Designing an antibody against a Microvirga helix-hairpin-helix protein

A tryptophan, the only one in the target, sits on a helix at the binding site among oily and charged neighbours. The target is a helix-hairpin-helix domain-containing protein from Microvirga, and the binder is an antibody Fv. All structures and outcomes here are computed, and none is measured.

Target sequence: MGLDDPFPIEKCSGRVRGAILAEFQGRCPTIREVASISDAQWLTVPNIGPTTLEELRSMTHPVPNGESRPNPTGMPDGELLSRLNRLQRELNIIVGEIRARFSAGISKKNQPR

Starting design: VH: QVQLQESGPGLVKPSETLSLTCTVSGFSVSNYYLHWVRQAPGKGLEWLGVITRDGETGYNTPFTSRLTISVDTSKNQFSLKLSSVTAADTAVYYCARGEFYVLNHWGQGTLVTVSS VL: EIVLTQSPDFQSVTPKEKVTITCRASQSVRYALHWYQQKPDQSPKLLIKHASELESGIPSRFSGSGSGTDFTLTINSLEAEDAATYYCQQSEGSPPTFGQGTKLEIK

Folding the sequences together gives this model.
């Protein structure tokens, strides 16, 4: 799976799918095309709001890096468990990187969120 | 076949309004982002502005007070008006169709000269 | 606004050679970088969109690469009809901007 593959438009709701197709005149865009449209530009498209934009962004940055909101309701049990294990590995990698970055000088008064 | 054609006066006096129309065929103006771009003689391309599928406009900063882009869906046309022109506005003016800001079809361009 | 700087400004090239033109953005434009060809007395023509996607109808000797701030247009075997001015354009920031252009001439 790469940036030049078709955007997985069938995973979008009918409303979002229609909005994307309208912008590309019925053509299914590539993942690269969707990724290349800026946030400001997407937010001008009818039926594309901040939540939908987050969803689009998760589909243009293919896993294994975590997506915030997968749709688990329709998944088989094995696939759901595999997804969970993958997300856990990613979390552990991020935790390890954070610890490595802060091990020499961690302070309680560092950066608020 | 997708075609865009600019039309309007080729000569405009200083301080007056430059007015151009882009007539299109092979697509509906309501389905695309519609852009104006200009090119001063011997110079590079300068983006002027856009009108979105929803009719919202965006203009390049130097032109925000002088530029109006509009669309006429019944005639399948969109237009540019640039007020208070000077010799610095002499350029070839292009209309273009975009998928967002990717300009995949361009008109032939029309030279507009600003001169007394 | 995002400034695009092309290199070189001008290049005189021999047919069948490989030609490389670069475009550097003053800040990241991710993949939102497009290339246009403009022949004398003609309107610009889209060649490459989104850094590396070849527009329909464009010869395969044209290719694009890069992301972020550094981008390259490559013509792998230059032909005489490729003599033109080439422009990069970004669509990440507002306003969209063009590079200053690179003029290619045939020796």
């Amino acid at each position: 799976m790469g940036l030049d593959d078709p955007f997985p438009i069938e995973k979008c709701s009918g409303r979002v799918r229609g909005a994307i197709l309208a912008e590309f005149q019925g053509r299914c865009p590539t993942i690269r095309e969707v990724a290349s449209i800026s946030d400001a530009q997407w937010l001008t498209v009818p039926n594309i709001g901040p939540t939908t934009l987050e969803e689009l962004r998760s589909m243009t940055h293919p896993v294994p890096n975590g997506e915030s909101r997968p749709n688990p309701t329709g998944m088989p049990d094995g696939e759901l468990l595999s997804r969970l294990n993958r997300l856990q590995r990613e979390l552990n990698i991020i935790v390890g990187e954070i610890r490595a970055r802060f091990s020499a000088g961690i302070s309680k008064k560092n950066q608020p969120r | 076949q997708v075609q865009l054609q600019e039309s309007g006066p080729g000569l405009v006096k200083p301080s007056e309004t430059l007015s151009l129309t882009c007539t299109v065929s092979g697509f509906s103006v309501s389905n695309y982002y519609l852009h104006w771009v200009r090119q001063a003689p011997g110079k590079g391309l300068e983006w002027l502005g856009v009108i979105t599928r929803d009719g919202e406009t965006g203009y390049n900063t130097p032109f925000t007070s002088r530029l109006t882009i509009s669309v006429d869906t019944s005639k399948n046309q969109f237009s540019l008006k640039l007020s208070s022109v000077t010799a610095a506005d002499t350029a070839v003016y292009y209309c273009a169709r975009g998928e967002f800001y990717v300009l995949n079809h361009w008109g032939q361009g029309t030279l507009v000269t600003v001169s007394s | 606004e995002i400034v695009l700087t092309q290199s070189p400004d001008f290049q005189s090239v021999t047919p069948k050679e490989k030609v490389t033109i670069t475009c550097r953005a003053s800040q990241s434009v991710r993949y939102a970088l497009h290339w246009y060809q403009q022949k004398p007395d003609q309107s610009p023509k889209l060649l490459i969109k989104h850094a590396s996607e070849l527009e329909s109808g464009i010869p395969s000797r044209f290719s694009g690469s890069g992301s972020g701030t550094d981008f390259t247009l490559t013509i792998n075997s230059l032909e005489a009809e490729d003599a033109a001015t080439y422009y990069c354009q970004q669509s990440e920031g507002s306003p969209p901007t063009f590079g200053q252009g690179t003029k290619l001439e045939i020796k």

Binder residues are marked HC (heavy chain) or LC (light chain), and unmarked residues are the target's. Numbering runs sequentially along each chain, following no antibody scheme.

Is the candidate with LC R30→G, LC A32→S and LC E53→I better than the starting design? LC R30 hydrogen-bonds to the A35 backbone, LC A32 grazes S36, and LC E53 bonds to T30 while lying against R32 and E33. No, it is predicted to be a poorer binder. No reliable pose emerges, though losing the A35 bond may contribute.

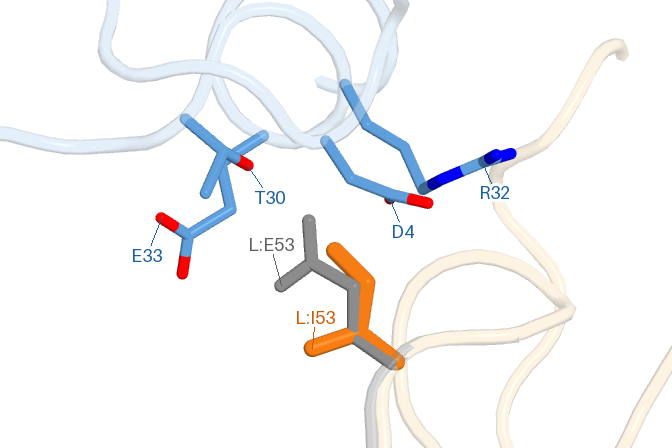
LC E53→I is overlaid on the earlier pose near T30, R32 and E33, with the old side chain gray, the new orange and target residues blue. Only one of the repeated predictions is pictured each time, with dashes for its possible hydrogen bonds; only those that persist from model to model count as bonds in the text.

Should HC R53→E, LC E53→A and LC E92→I be avoided together? HC R53 forms a salt bridge with E23, LC E53 bonds to T30, and LC E92 brushes S36 and S38. Yes, predicted binding drops sharply. The pose is uncertain, but an acid facing E23 probably turns attraction into repulsion.

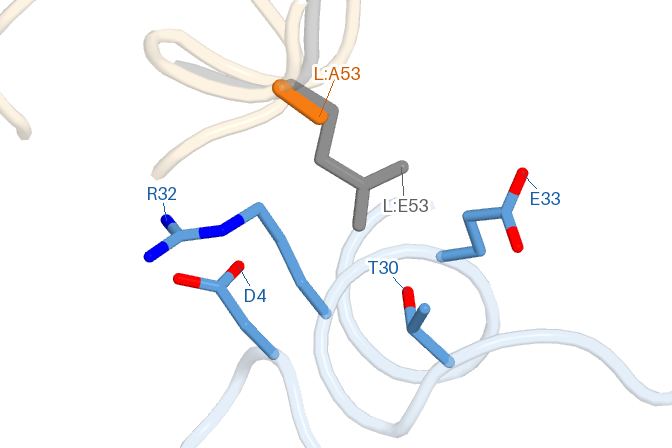
LC E53→A is overlaid on the earlier pose near T30, R32 and E33.

Will the target be bound less tightly after HC E56→D, HC E99→Y and LC A51→L? HC E99 pairs with R27, while HC E56 grazes T44 and LC A51 grazes R32. No, about equally tightly in the model. The pose shifts: HC Y99 meets F24, HC D56 reaches K108 and K109, and LC K49 loses its salt bridge to E33. Gains and losses may cancel.

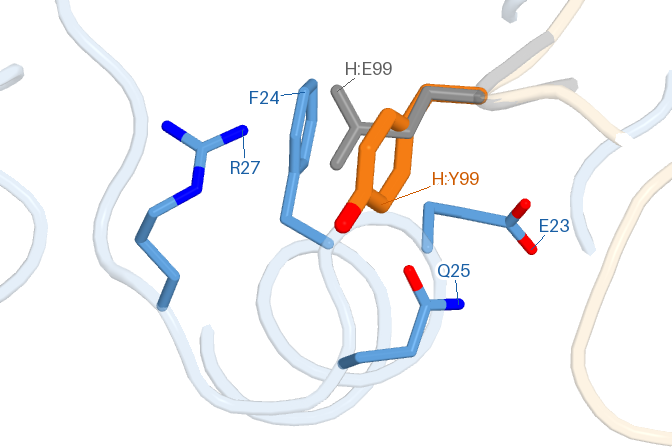
HC E99→Y is shown with F24 and R27.

Does combining HC Y101→F and LC E92→D make a better binder than the incumbent? HC Y101 rests on Q41, and LC E92 skims S36 and S38. No, predicted binding is weaker. HC F101 still meets Q41, but LC D92 has no steady partner, and nearby heavy-chain contacts rearrange. The contacts offer no clear cause.

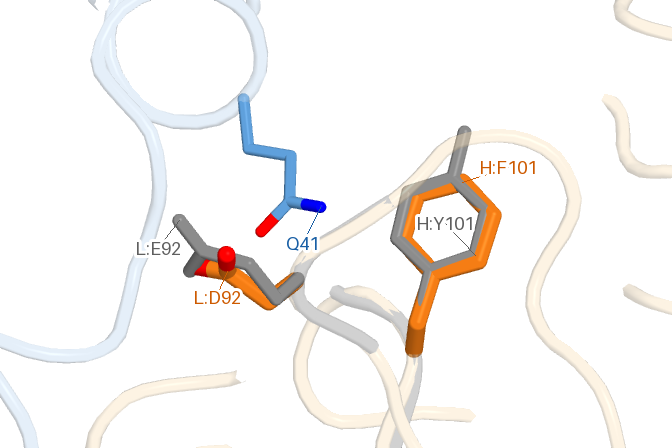
HC Y101→F and LC E92→D are shown with Q41.

Should LC R30→E with LC A32→G be avoided? The arginine bonds to the A35 backbone near R57, and the alanine brushes S36. Yes, computed binding falls steeply, with no dependable pose. Glutamate might seem a better neighbour for R57, but it cannot donate a hydrogen bond to a backbone carbonyl, which may matter more.

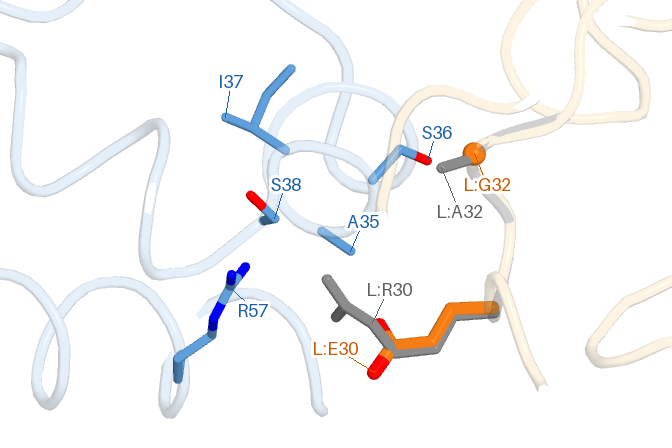
LC R30→E and LC A32→G are overlaid on the earlier pose near A35, S36 and R57.

Will the target be held less tightly after HC F100→P, LC Y31→H and LC S52→E? HC F100, in CDR-H3, nestles among E23, F24, I37, Q41, W42 and V45. LC Y31 lies against L3 and R32, and LC S52 bonds to R32. Yes, far less tightly, by prediction. The model settles on no pose, plausibly because proline cannot fill the aromatic ring's place and constrains the loop.

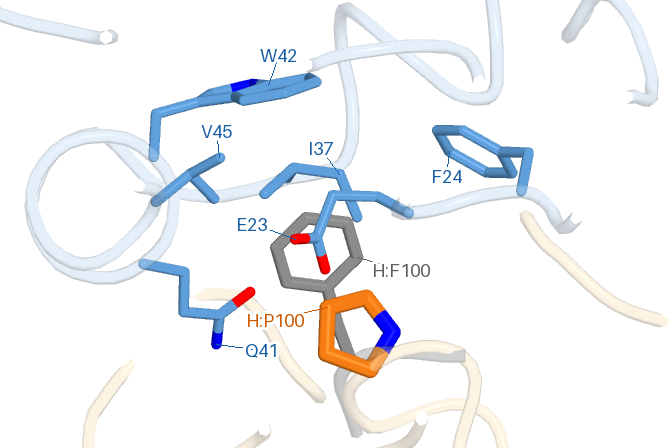
HC F100→P is overlaid on the earlier pose among F24, I37, W42 and V45.

Is the candidate with HC Y33→R, HC D54→A and HC E56→R better than the incumbent? HC Y33, in CDR-H1, bonds to T44, while in CDR-H2, HC D54 rests on P46 and HC E56 grazes T44. Yes, it is predicted to bind far better, and becomes the incumbent. HC R33 keeps the T44 bond and adds a salt bridge to E23, while the other two touch only lightly. Removing two acids and adding two arginines probably suits the surface around E23, though no mutation can be credited alone.

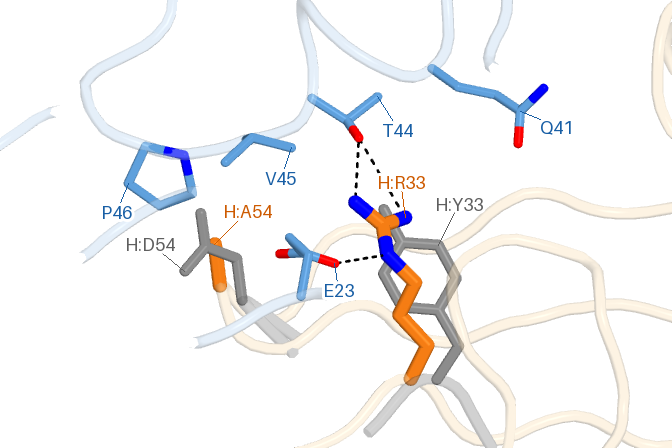
HC Y33→R and HC D54→A are shown with E23, T44 and P46.

Should the combination of HC R56→H, LC Y31→H and LC S91→T be avoided? HC R56 skims L43 and T44, LC Y31 contacts L3 and R32, and the LC S91 backbone bonds to Q41. Not necessarily; it is neutral in the model. HC H56 loses contact, LC H31 bonds to R32, and LC T91 keeps the backbone bond, so apparently little of value is lost.

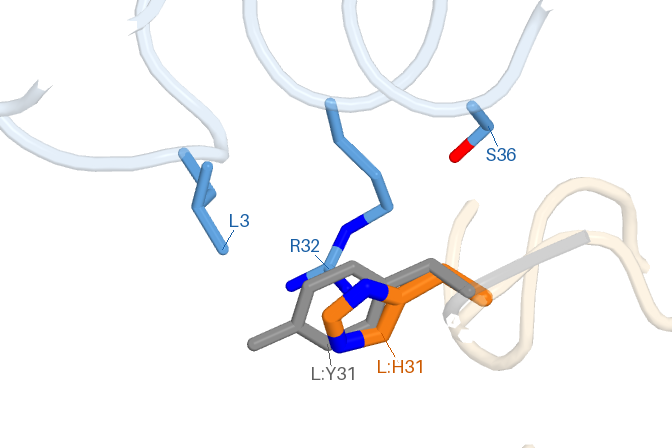
LC Y31→H is shown with L3, R32 and S36.

Will binding loosen after LC Y31→F and LC A32→G? In CDR-L1, the tyrosine leans on L3 and R32, and the alanine grazes S36. No, predicted binding holds about level. Both replacements keep those contacts, suggesting that the hydroxyl and methyl groups are dispensable. This also points to LC R30→E as the likelier cause of the earlier loss involving this glycine.

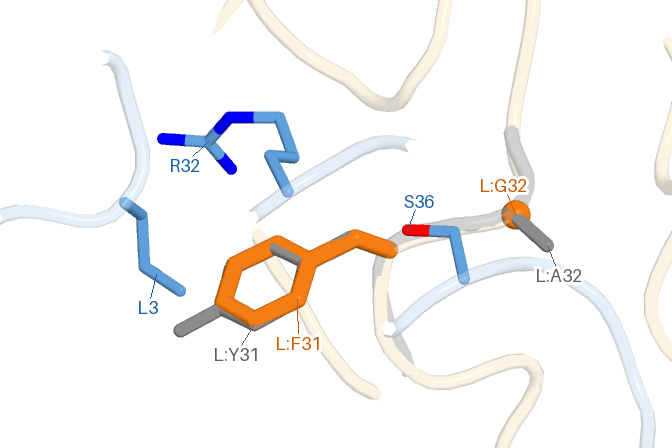
LC Y31→F and LC A32→G are shown with L3, R32 and S36.

Is the version with HC Y101→T and LC L54→E a better binder than the incumbent? The tyrosine lies against Q41, and the leucine has no steady target contact. No, they are predicted to be on par. HC T101 hydrogen-bonds to Q41 through both backbone and side chain, perhaps making up for the missing ring.

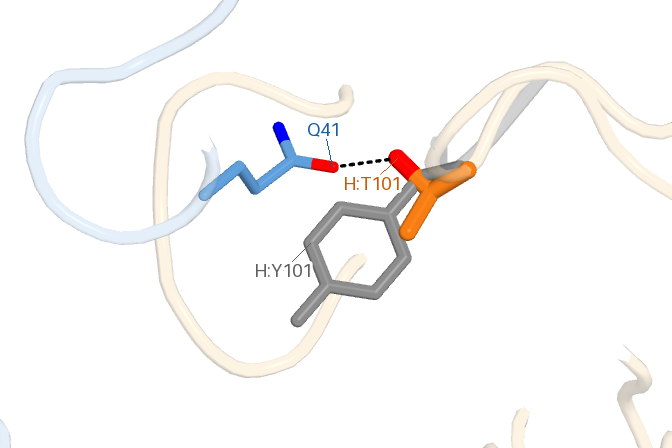
HC Y101→T is shown with Q41.

Should HC Y32→V with LC E53→I be avoided? HC Y32 rests on Q25, and LC E53, in CDR-L2, contacts T30 and R32 close to the acids D4 and E33. No, the pair boosts predicted binding and is carried forward in the new incumbent. LC I53 lies against R32 and E33, probably easing charge repulsion. HC V32 leaves Q25, which gains bonds from HC R97 and the HC G98 backbone. Either mutation may be responsible, and the earlier loss with LC I53 may reflect its companion mutations.

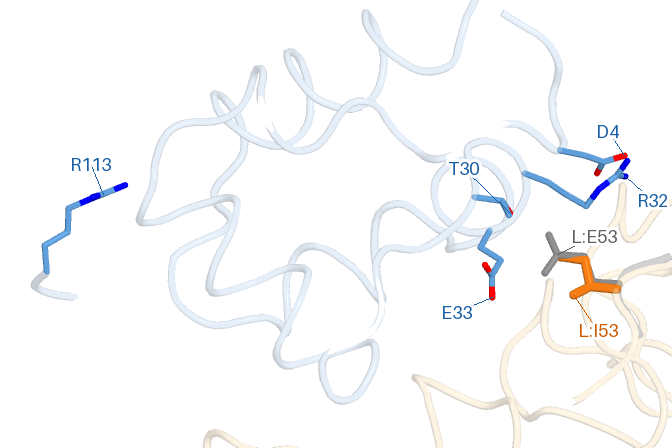
LC E53→I is shown with D4, T30, R32 and E33.

Will the target be bound less tightly after HC A54→S and HC R56→E? In this incumbent, the alanine sits against P46 and the arginine bonds to the L43 backbone. No, modelled binding is about equal. HC S54 brushes T44 and P46, and HC E56 has no steady contact. Since restoring this glutamate appears harmless, the earlier large gain probably owes little to HC R56.

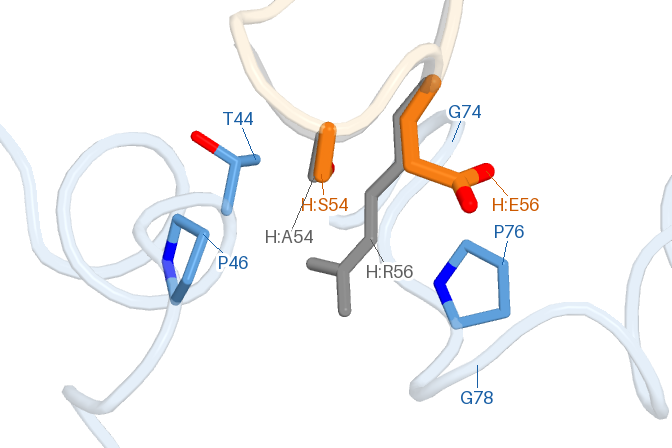
HC A54→S and HC R56→E are shown with T44 and P46.

Does HC E99→Y with LC A32→L improve on the incumbent? HC E99 touches F24 and Q25 and forms a salt bridge with R27, while LC A32 skims S36. No, it is predicted to be a far poorer binder. HC Y99 contacts F24 and bonds to R27, LC L32 presses on S36, and light-chain contacts with A35, L3 and R32 are lost. The same tyrosine appears in an earlier neutral candidate, so crowding by leucine is the likelier cause, although the backgrounds differ.

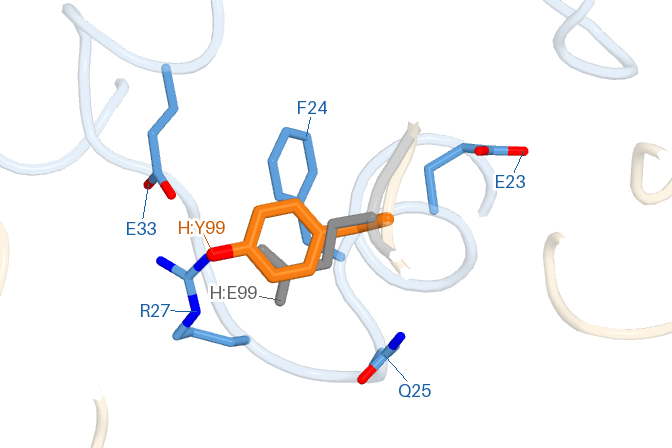
HC E99→Y is shown with F24, Q25 and R27.

Should HC R56→Y with HC F100→I be avoided? The arginine bonds to the L43 backbone, and the phenylalanine occupies the hydrophobic patch around W42. Yes, predicted binding drops greatly. The pose shifts, HC Y56 only grazes R101, and HC I100 retains just I37 and Q41. A shorter, branched side chain probably cannot span the patch.

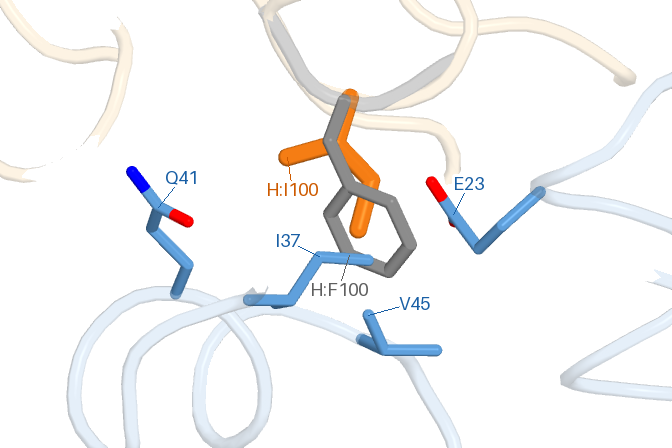
HC F100→I is shown with E23, I37, Q41 and V45.

Will the grip weaken after HC R56→P and HC F100→M? Again, the old residues engage the L43 backbone and the W42 patch. Yes, it is predicted to weaken sharply. In a shifted pose, HC P56 loses contact, and HC M100 reaches E23, I37, W42 and V45 but misses F24 and Q41. Flexible methionine seems a poor substitute for a flat ring, though proline may also distort CDR-H2.

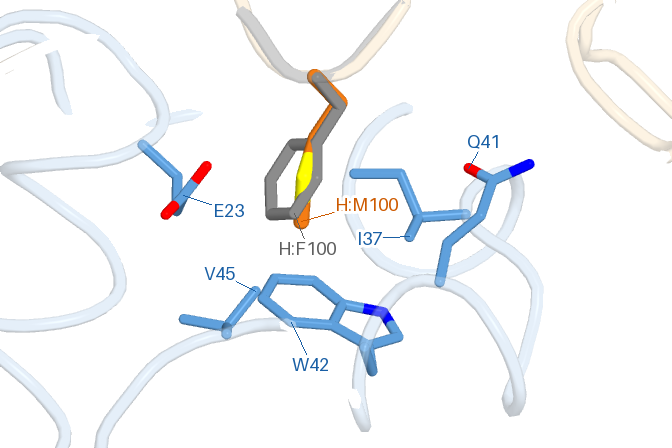
HC F100→M is shown with E23, I37, W42 and V45.

The best design overall carries HC Y32→V, HC Y33→R, HC D54→A, HC E56→R and LC E53→I. It is predicted to bind far better than the start, with a confidently modelled interface.

Final design: VH: QVQLQESGPGLVKPSETLSLTCTVSGFSVSNVRLHWVRQAPGKGLEWLGVITRAGRTGYNTPFTSRLTISVDTSKNQFSLKLSSVTAADTAVYYCARGEFYVLNHWGQGTLVTVSS VL: EIVLTQSPDFQSVTPKEKVTITCRASQSVRYALHWYQQKPDQSPKLLIKHASILESGIPSRFSGSGSGTDFTLTINSLEAEDAATYYCQQSEGSPPTFGQGTKLEIK

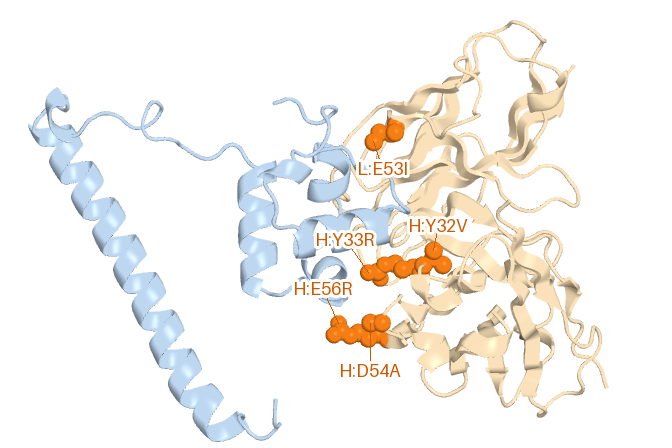
The final complex shows the target in pale blue and the binder in pale orange, with mutated side chains as orange spheres.

The predictions favor phenylalanine at HC 100 against F24, I37, W42 and V45, arginines at HC 33 and HC 53 to pair with E23, and arginine at LC 30 for the A35 backbone. They also favor a small neutral residue at HC 54, and valine at HC 32 together with nonpolar isoleucine at LC 53, beside E33. Hydrogen bonds to Q25 and Q41 round out the interface, while LC 31 accepts several rings and HC 56 appears to accept either charge. Because every candidate combines mutations, these assignments are inferences. The predictions weigh against acids at HC 53 or LC 30, bulk at LC 32, and giving up the aromatic ring at HC 100.